# A nanobody against a DUF2829 domain-containing protein

The surface covered by this nanobody, on a DUF2829 domain-containing protein, was made mostly of loops and short stretches of strand, with aromatic and aliphatic side chains set among charged ones. All structures and outcomes here were computed rather than measured, and may be mistaken.

Target sequence: MNIRDAVREAERVGAKGIEREPYGLFIKPTNTTDCCIICTPWKKVPRWEPNYDDLASDDWYVVPEKGSDKNV

Starting nanobody: QVQLVESGGGLVQAGASLRLSCAASGSSLDDPHGSVGWYRQAPGKQRELVAAILGANDNINYADSVKGRFTISRDRAKNMVYLQMNSLKPEDTAVYYCNFLIIEGYRYYRSWGQGTQVTVSS

A model of the two together, with the target as the first chain:
Amino acid sequence: MNIRDAVREAERVGAKGIEREPYGLFIKPTNTTDCCIICTPWKKVPRWEPNYDDLASDDWYVVPEKGSDKNV
Amino acid sequence: QVQLVESGGGLVQAGASLRLSCAASGSSLDDPHGSVGWYRQAPGKQRELVAAILGANDNINYADSVKGRFTISRDRAKNMVYLQMNSLKPEDTAVYYCNFLIIEGYRYYRSWGQGTQVTVSS
């Protein structure tokens, strides 16, 4: 799905966020001053700077809240 | 930018084993805790995840179709990633790609290799 539909679906189902490829990294959309947050098991980076390909791509997926936690 | 070179592909019979290698080089390999993975793409199909090592804690995920047959590993000192493929099946025929996840500033990207062909005949 495109980034718009992925963000809306993630909000609708209460997901952690969205990703283009499984495992290791997802984007958490927010309406705060953190904007959209890059999330990995070891690092969170607020105010993600998307490139053109991130915005134009249709390979976005929703990351479910349960069963996909980091393994510390 | 990181350069990735896959090797170890070839033509084998069903039931055989292969070991793929991925050599990484470049000036932007400053985060040894990044994620690495192997993906594959068969002709006319979408690229799919095969195996990934997530971050520094060796959290490893495998696609269900390869669990118990494939093993991913890495050598951080040599910047090498390996995929040991045992009990190969014709369904494993694909171009295999490695990638590294890199975070720089407020951006991220995955760096991809050129791929190595694996063909499994029955």
């Amino acid at each position: 799905m495109n980034i718009r539909d992925a963000v809306r679906e993630a909000e609708r189902v209460g997901a952690k966020g969205i990703e283009r490829e499984p495992y290791g990294l997802f984007i958490k959309p927010t309406n705060t001053t953190d904007c959209c947050i890059i999330c990995t098991p070891w690092k969170k980076v607020p105010r993600w700077e998307p490139n053109y390909d991130d915005l134009a791509s249709d390979d976005w997926y929703v990351v479910p809240e349960k069963g996909s936690d980091k393994n510390v | 930018q990181v350069q990735l070179v896959e090797s170890g592909g070839g033509l084998v019979q069903a039931g055989a084993s292969l070991r793929l290698s991925c050599a990484a080089s470049g000036s932007s390999l400053d985060d040894p805790h990044g994620s690495v993975g192997w993906y594959r793409q068969a002709p006319g199909k979408q690229r799919e995840l095969v195996a990934a090592i997530l971050g520094a804690n060796d959290n490893i995920n495998y696609a269900d179709s390869v669990k118990g047959r494939f093993t991913i590993s890495r050598d951080r000192a040599k910047n090498m990633v390996y995929l040991q493929m045992n009990s190969l099946k014709p369904e494993d025929t694909a171009v295999y790609y490695c990638n590294f996840l890199i975070i720089e500033g407020y951006r991220y990207y995955r760096s991809w290799g050129q791929g190595t062909q694996v063909t499994v005949s029955s």

Residues are numbered sequentially along each chain, not by an antibody scheme. Each candidate was built from, and compared with, the best design so far.

## 1. Y106H

The Y106H variant's predicted engagement with the target intensified. In the binder's CDR3, Tyr106 had rested against target Arg47 and Glu49, sharing a backbone-to-backbone hydrogen bond with the latter. Histidine preserved all this and added a hydrogen bond to the backbone of target Pro46, perhaps because its compact ring brought a polar nitrogen within reach. The mutation was kept.

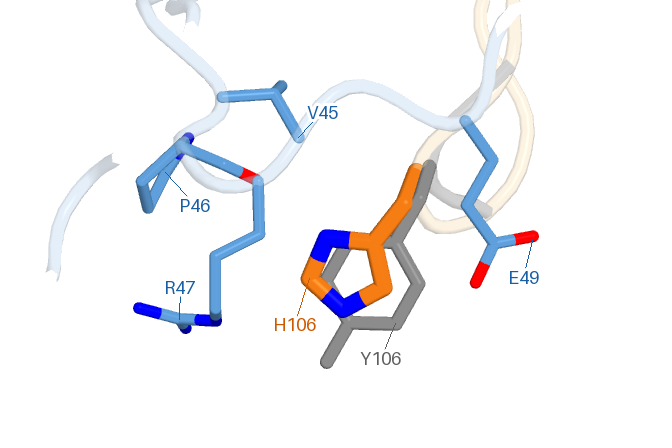
Y106H beside target Pro46, Arg47 and Glu49, with the old side chain in gray, the new in orange and target residues in blue. Dashes in these pictures mark polar contacts in a single prediction; some don't hold up in repeat predictions, and the text doesn't count them.

## 2. S35Q/R110V

Applied to the best design so far, S35Q/R110V was predicted to be binding-neutral. In CDR1, glutamine lay against target Trp42 as serine had. In CDR3, valine gave up Arg110's salt bridge to target Glu21 and hydrogen bond to Tyr23, but also removed a positive charge near target Arg20. That relief, or binder Ile103's new contact with target Val45, may have offset the losses. Neither mutation was retained.

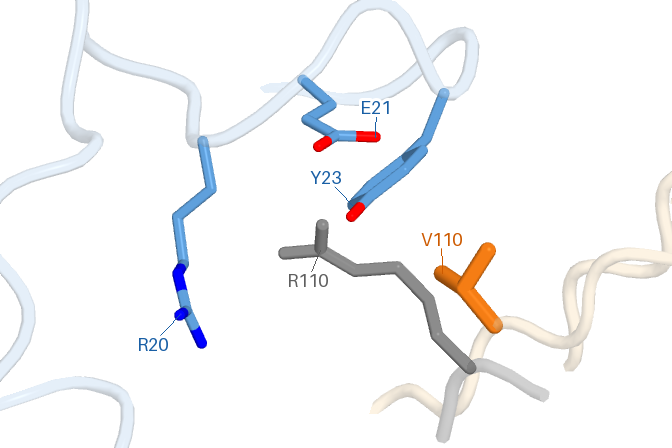
R110V with target Arg20, Glu21 and Tyr23.

## 3. I103W

The computed effect of I103W on binding was negative. Ile103 in CDR3 had touched target Lys43, and tryptophan reached Ile38, Thr40 and Val45 as well. However, binder His106 lost its packing against target Arg47, and binder Tyr108 parted from target Trp48. The bulky ring apparently made its contacts at the expense of the rest of the loop, and isoleucine stayed.

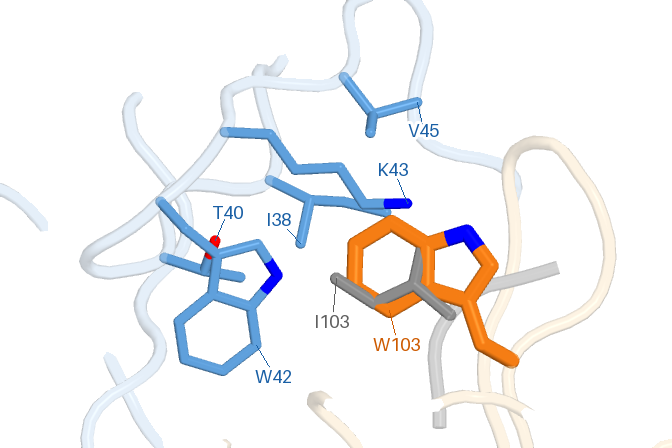
I103W among target Ile38, Thr40, Trp42, Lys43 and Val45.

## 4. H33D/S35R

With H33D/S35R, both in CDR1, modelled engagement strengthened. His33 had only grazed target Trp42, whereas aspartate formed a salt bridge with target Lys43. Arg35 gave up serine's contact with Trp42 and lightly brushed target Glu21, Tyr23 and Gly24. The new charge pair was a plausible source of the gain, although this candidate could not separate the mutations. Both were carried forward.

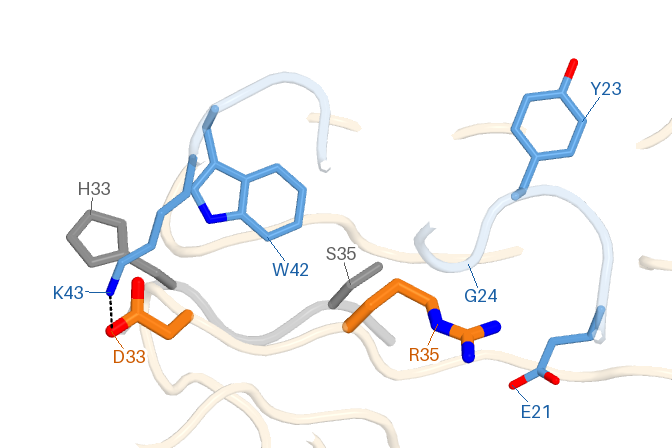
H33D/S35R with target Glu21, Tyr23, Gly24, Trp42 and Lys43.

## 5. R35K

R35K was expected neither to favor nor to disfavor binding. Lysine kept the positive charge in CDR1 and replaced arginine's glancing contacts with packing against target Tyr23 and hydrogen bonds to the backbone of Pro22 and Tyr23. Meanwhile the binder's framework Leu49 lost contact with that tyrosine, possibly cancelling the benefit. Arginine remained.

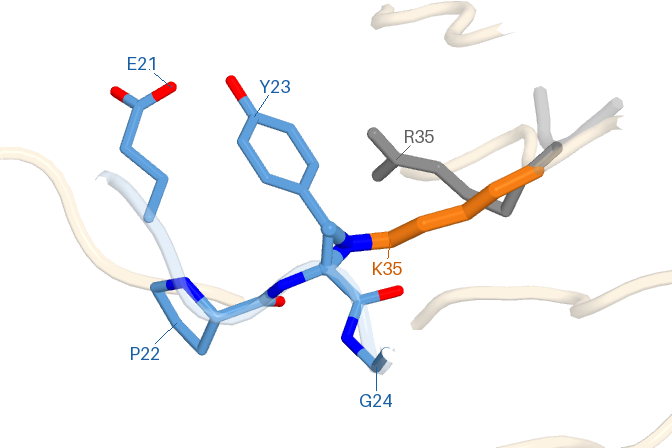
R35K beside target Glu21, Pro22, Tyr23 and Gly24.

## 6. D33K

The predicted effect of D33K was unfavorable. Reversing this CDR1 charge broke the salt bridge with target Lys43, which the new lysine scarcely reached, as might be expected of two like charges. The backbone of binder Pro32 also lost a hydrogen bond to target Trp42. The mutation was discarded.

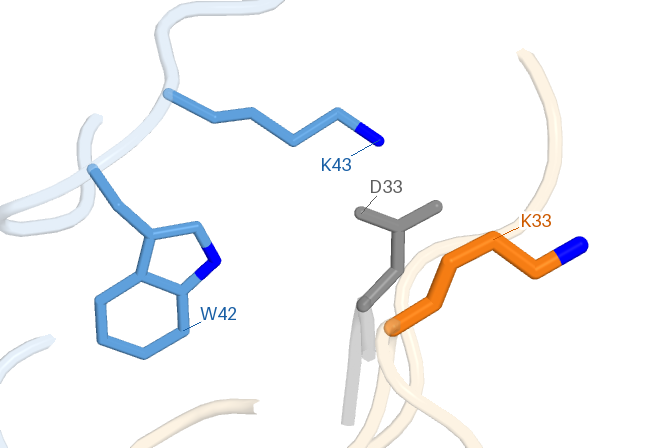
D33K near target Trp42 and Lys43.

## 7. D33Y

The D33Y variant's engagement faded in the model. Tyrosine lay against target Trp42 and Lys43, and binder Tyr39 gained a hydrogen bond to target Glu21, but the salt bridge and the bond from binder Pro32 were again missing. Since an uncharged ring also fell short, position 33 seemed to benefit from the negative charge itself. Aspartate stayed.

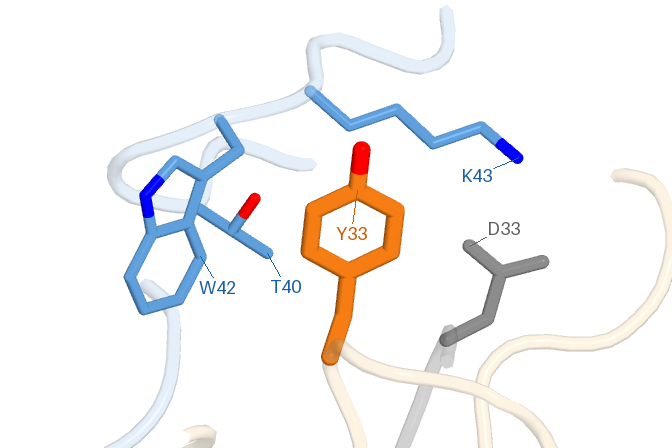
D33Y with target Thr40, Trp42 and Lys43.

## 8. G105Q

On the best design so far, G105Q was computed to be binding-neutral. Glycine and glutamine alike only skimmed target Val45, so this CDR3 position seemed to offer a side chain little to hold. Elsewhere, binder Ile103 gained packing against target Lys43, while binder Arg110 lost packing against target Glu21. Glycine was retained.

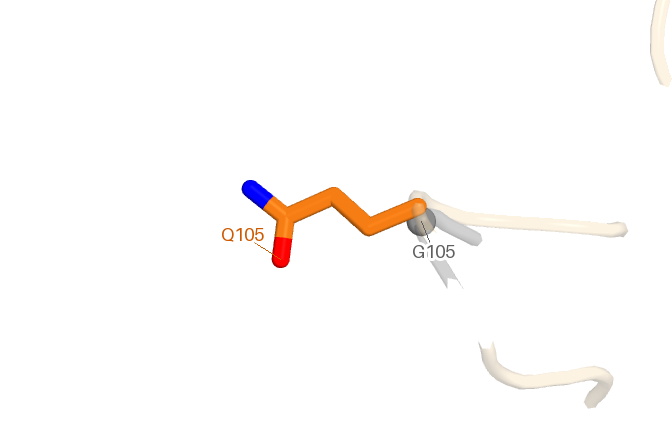
G105Q, with no target residue near enough to be drawn.

## 9. R35K/R107Y

The modelled effect of R35K/R107Y on binding was negative. In CDR1, Lys35 again bonded to the backbone of target Tyr23. In CDR3, Tyr107 still lay against target Glu49 but could not reproduce arginine's salt bridge. Binder Asp33 gained a hydrogen bond to target Trp42 as binder Pro32 lost one. Because R35K alone had been neutral, the lost charge pair was the likelier cause, and the candidate was set aside.

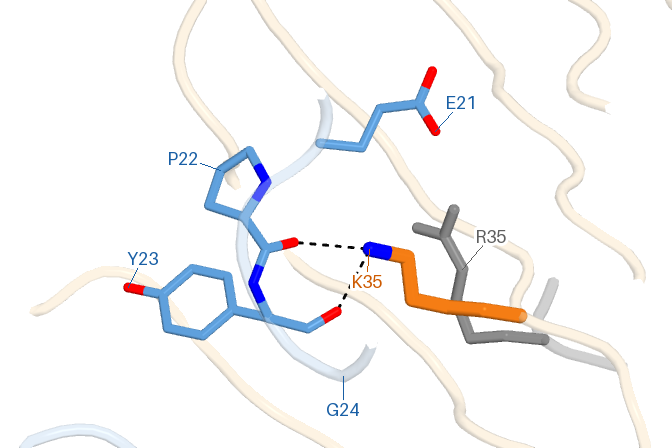
R35K with target Glu21, Pro22, Tyr23 and Gly24.

## 10. G55T/I60T

The G55T/I60T variant was predicted to engage the target more strongly. These CDR2 residues hardly met it: Thr55 lost glycine's faint contact with target Trp42, and Thr60 just reached target Val72, where isoleucine had made no lasting contact.

The larger changes lay elsewhere. Binder Arg35 settled against target Trp42 and bonded to the backbone of Tyr23, and binder Leu54 met target Val72, although binder Pro32 lost its hydrogen bond. The threonines may have acted indirectly by adjusting the loop, but their own contacts did not explain the gain. Both were kept.

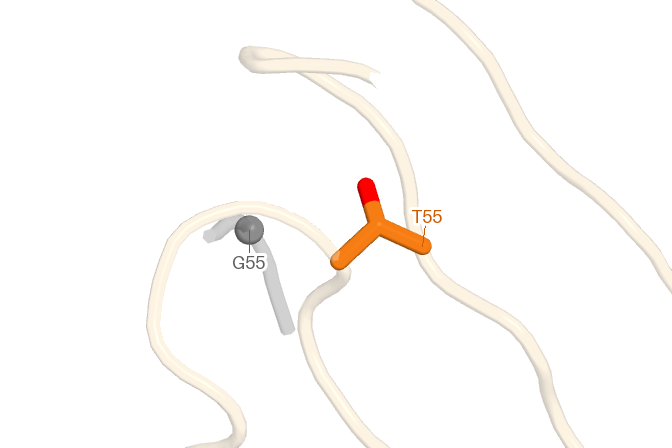
G55T, with the old binder laid onto the new pose and no target residue close enough to be drawn.

## 11. G34A/R110H

Applied next, G34A/R110H left predicted binding about level. Alanine in CDR1 grazed target Trp42 as glycine had. In CDR3, His110 surrendered the salt bridge to target Glu21 and only brushed Tyr23 and Leu25, while the binder's framework Trp112 lost its hydrogen bond to the same glutamate. As in candidate 2, pairing with Glu21 appeared dispensable. Neither mutation was adopted.

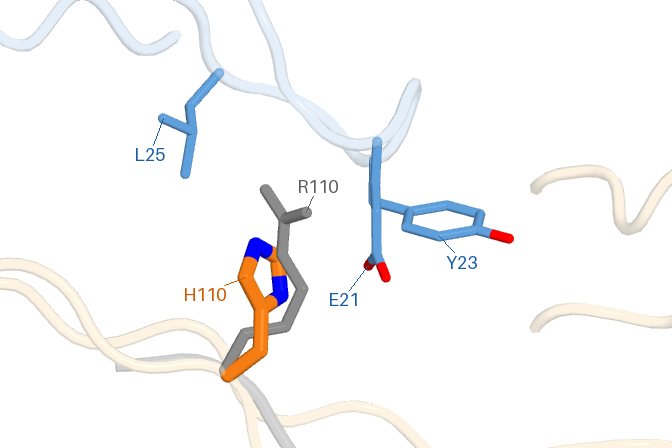
R110H near target Glu21, Tyr23 and Leu25.

## 12. G34A/I102T

The expected effect of G34A/I102T on binding was neutral. Ala34 in CDR1 again stayed at the margin of target Trp42, and CDR3 position 102 had no lasting target contact as either isoleucine or threonine. Binder Asn61 gained a hydrogen bond to the backbone of target Val72 without evident benefit. The best design so far was unchanged.

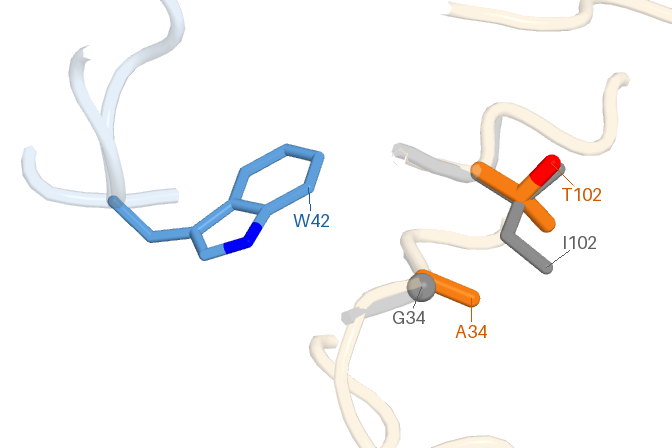
G34A/I102T with target Trp42.

## 13. R107F/R110S

The R107F/R110S variant's computed engagement weakened. Both CDR3 salt bridges disappeared: Phe107 merely rested against target Glu49, and Ser110 left Glu21 for a slight contact with target Tyr23. Binder Leu54 and Trp112 also lost their links to target Val72 and Glu21, respectively. Earlier tolerance at position 110 suggested that position 107 mattered more, though neither was isolated. Both arginines stayed.

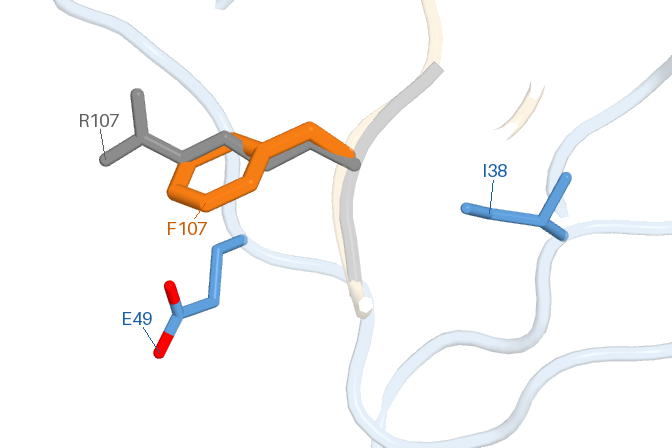
R107F beside target Ile38 and Glu49.

## 14. H106M/R107N

Applied to the best design so far, H106M/R107N strongly disfavored binding in the model. In CDR3, Met106 kept the packing and the main-chain bond to target Glu49, but lost histidine's hydrogen bonds to the backbone of target Pro46 and Arg47. Asn107 exchanged the salt bridge for hydrogen bonds to target Trp48 and the Glu49 backbone. Binder Tyr108 also left target Trp48, and binder Leu54 left target Val72. Weakening adjacent anchors together may explain the large drop, and the pair was rejected.

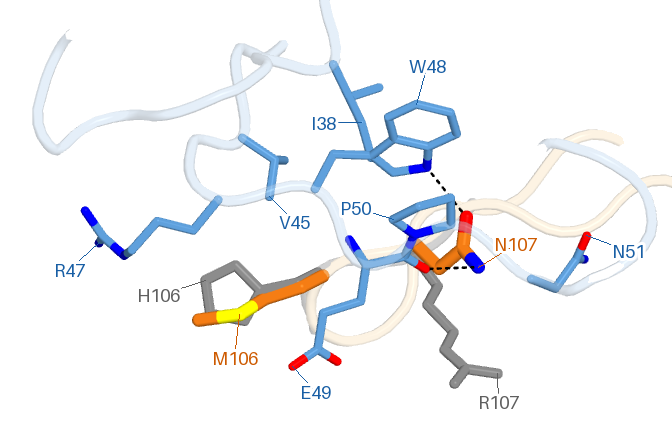
H106M/R107N with target Ile38, Val45, Arg47, Trp48 and Glu49.

## 15. H106M/Y108F

The predicted effect of H106M/Y108F, both in CDR3, was negative. Phe108 matched tyrosine's packing against target Leu25, Ile38 and Trp48. Met106 again lacked histidine's bonds to the target backbone, which a thioether cannot donate, and binder Leu54 lost target Val72. This pointed toward position 106, though a role for the tyrosine hydroxyl could not be excluded. Neither mutation was kept.

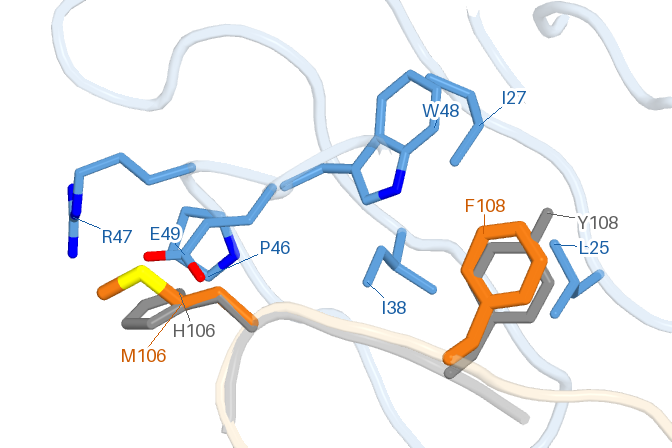
H106M/Y108F among target Leu25, Ile38, Pro46, Arg47, Trp48 and Glu49.

## 16. A52P/I103L

With A52P/I103L, predicted engagement faded. In CDR2, proline met target Tyr23, whereas alanine had just reached Val72. In CDR3, leucine touched target Ile38 in place of isoleucine's Thr40, Trp42 and Lys43. The binder shifted on the target: its Arg35 and Tyr39 gained bonds to target Glu21, but Arg35 lost its backbone bond to target Tyr23 and, like binder Leu54, left target Trp42. Looser packing around that tryptophan may have been the cost, and either mutation could have caused it. Both were dropped.

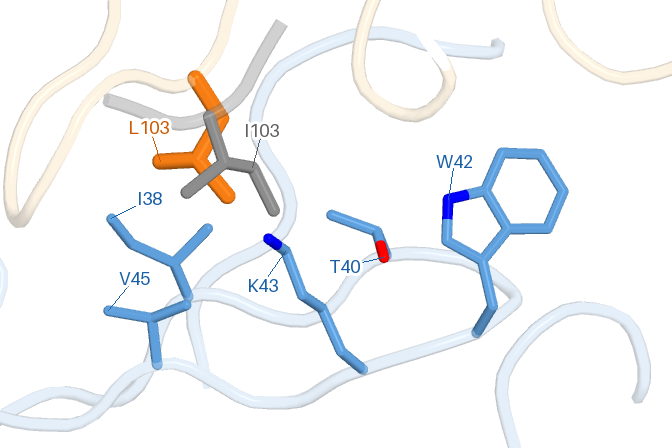
I103L with target Ile38, Thr40, Trp42, Lys43 and Val45.

## The resulting design

Candidate 10 was the best overall, carrying H33D/S35R/G55T/I60T/Y106H. Its predicted binding was far better than that of the starting nanobody, with moderate confidence in the modelled interface.

Final nanobody: QVQLVESGGGLVQAGASLRLSCAASGSSLDDPDGRVGWYRQAPGKQRELVAAILTANDNTNYADSVKGRFTISRDRAKNMVYLQMNSLKPEDTAVYYCNFLIIEGHRYYRSWGQGTQVTVSS

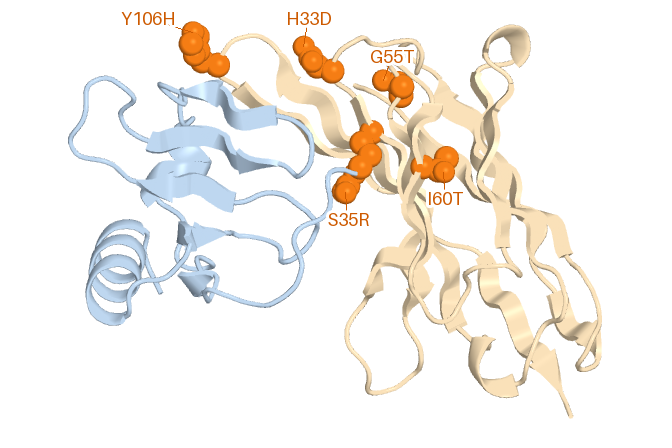
The whole final complex, with the target pale blue, the binder pale orange and side chains that differ from the start as orange spheres.

## What the target wants from a binder

The predictions favored two charge pairs: binder Asp33 with target Lys43, and binder Arg107 with target Glu49. At binder position 106 they favored histidine, able to hydrogen-bond to the target backbone at Pro46 and Arg47.

Packing completed the modelled interface. The binder's aromatic Tyr108 covered target Leu25, Ile38 and Trp48, while its aliphatic Leu54, Leu101 and Ile103 gathered around target Trp42. A long, basic side chain at binder position 35 could reach the backbone of target Tyr23. The threonines at binder positions 55 and 60 helped as a pair, for uncertain reasons, and positions 34, 102, 105 and 110 appeared more tolerant.

The predictions argued against lysine or tyrosine at binder position 33, tryptophan at 103, and A52P combined with I103L. Every candidate that replaced His106 or Arg107 also fared worse, though each carried a second mutation. Additional contacts were not enough when established ones were lost in return.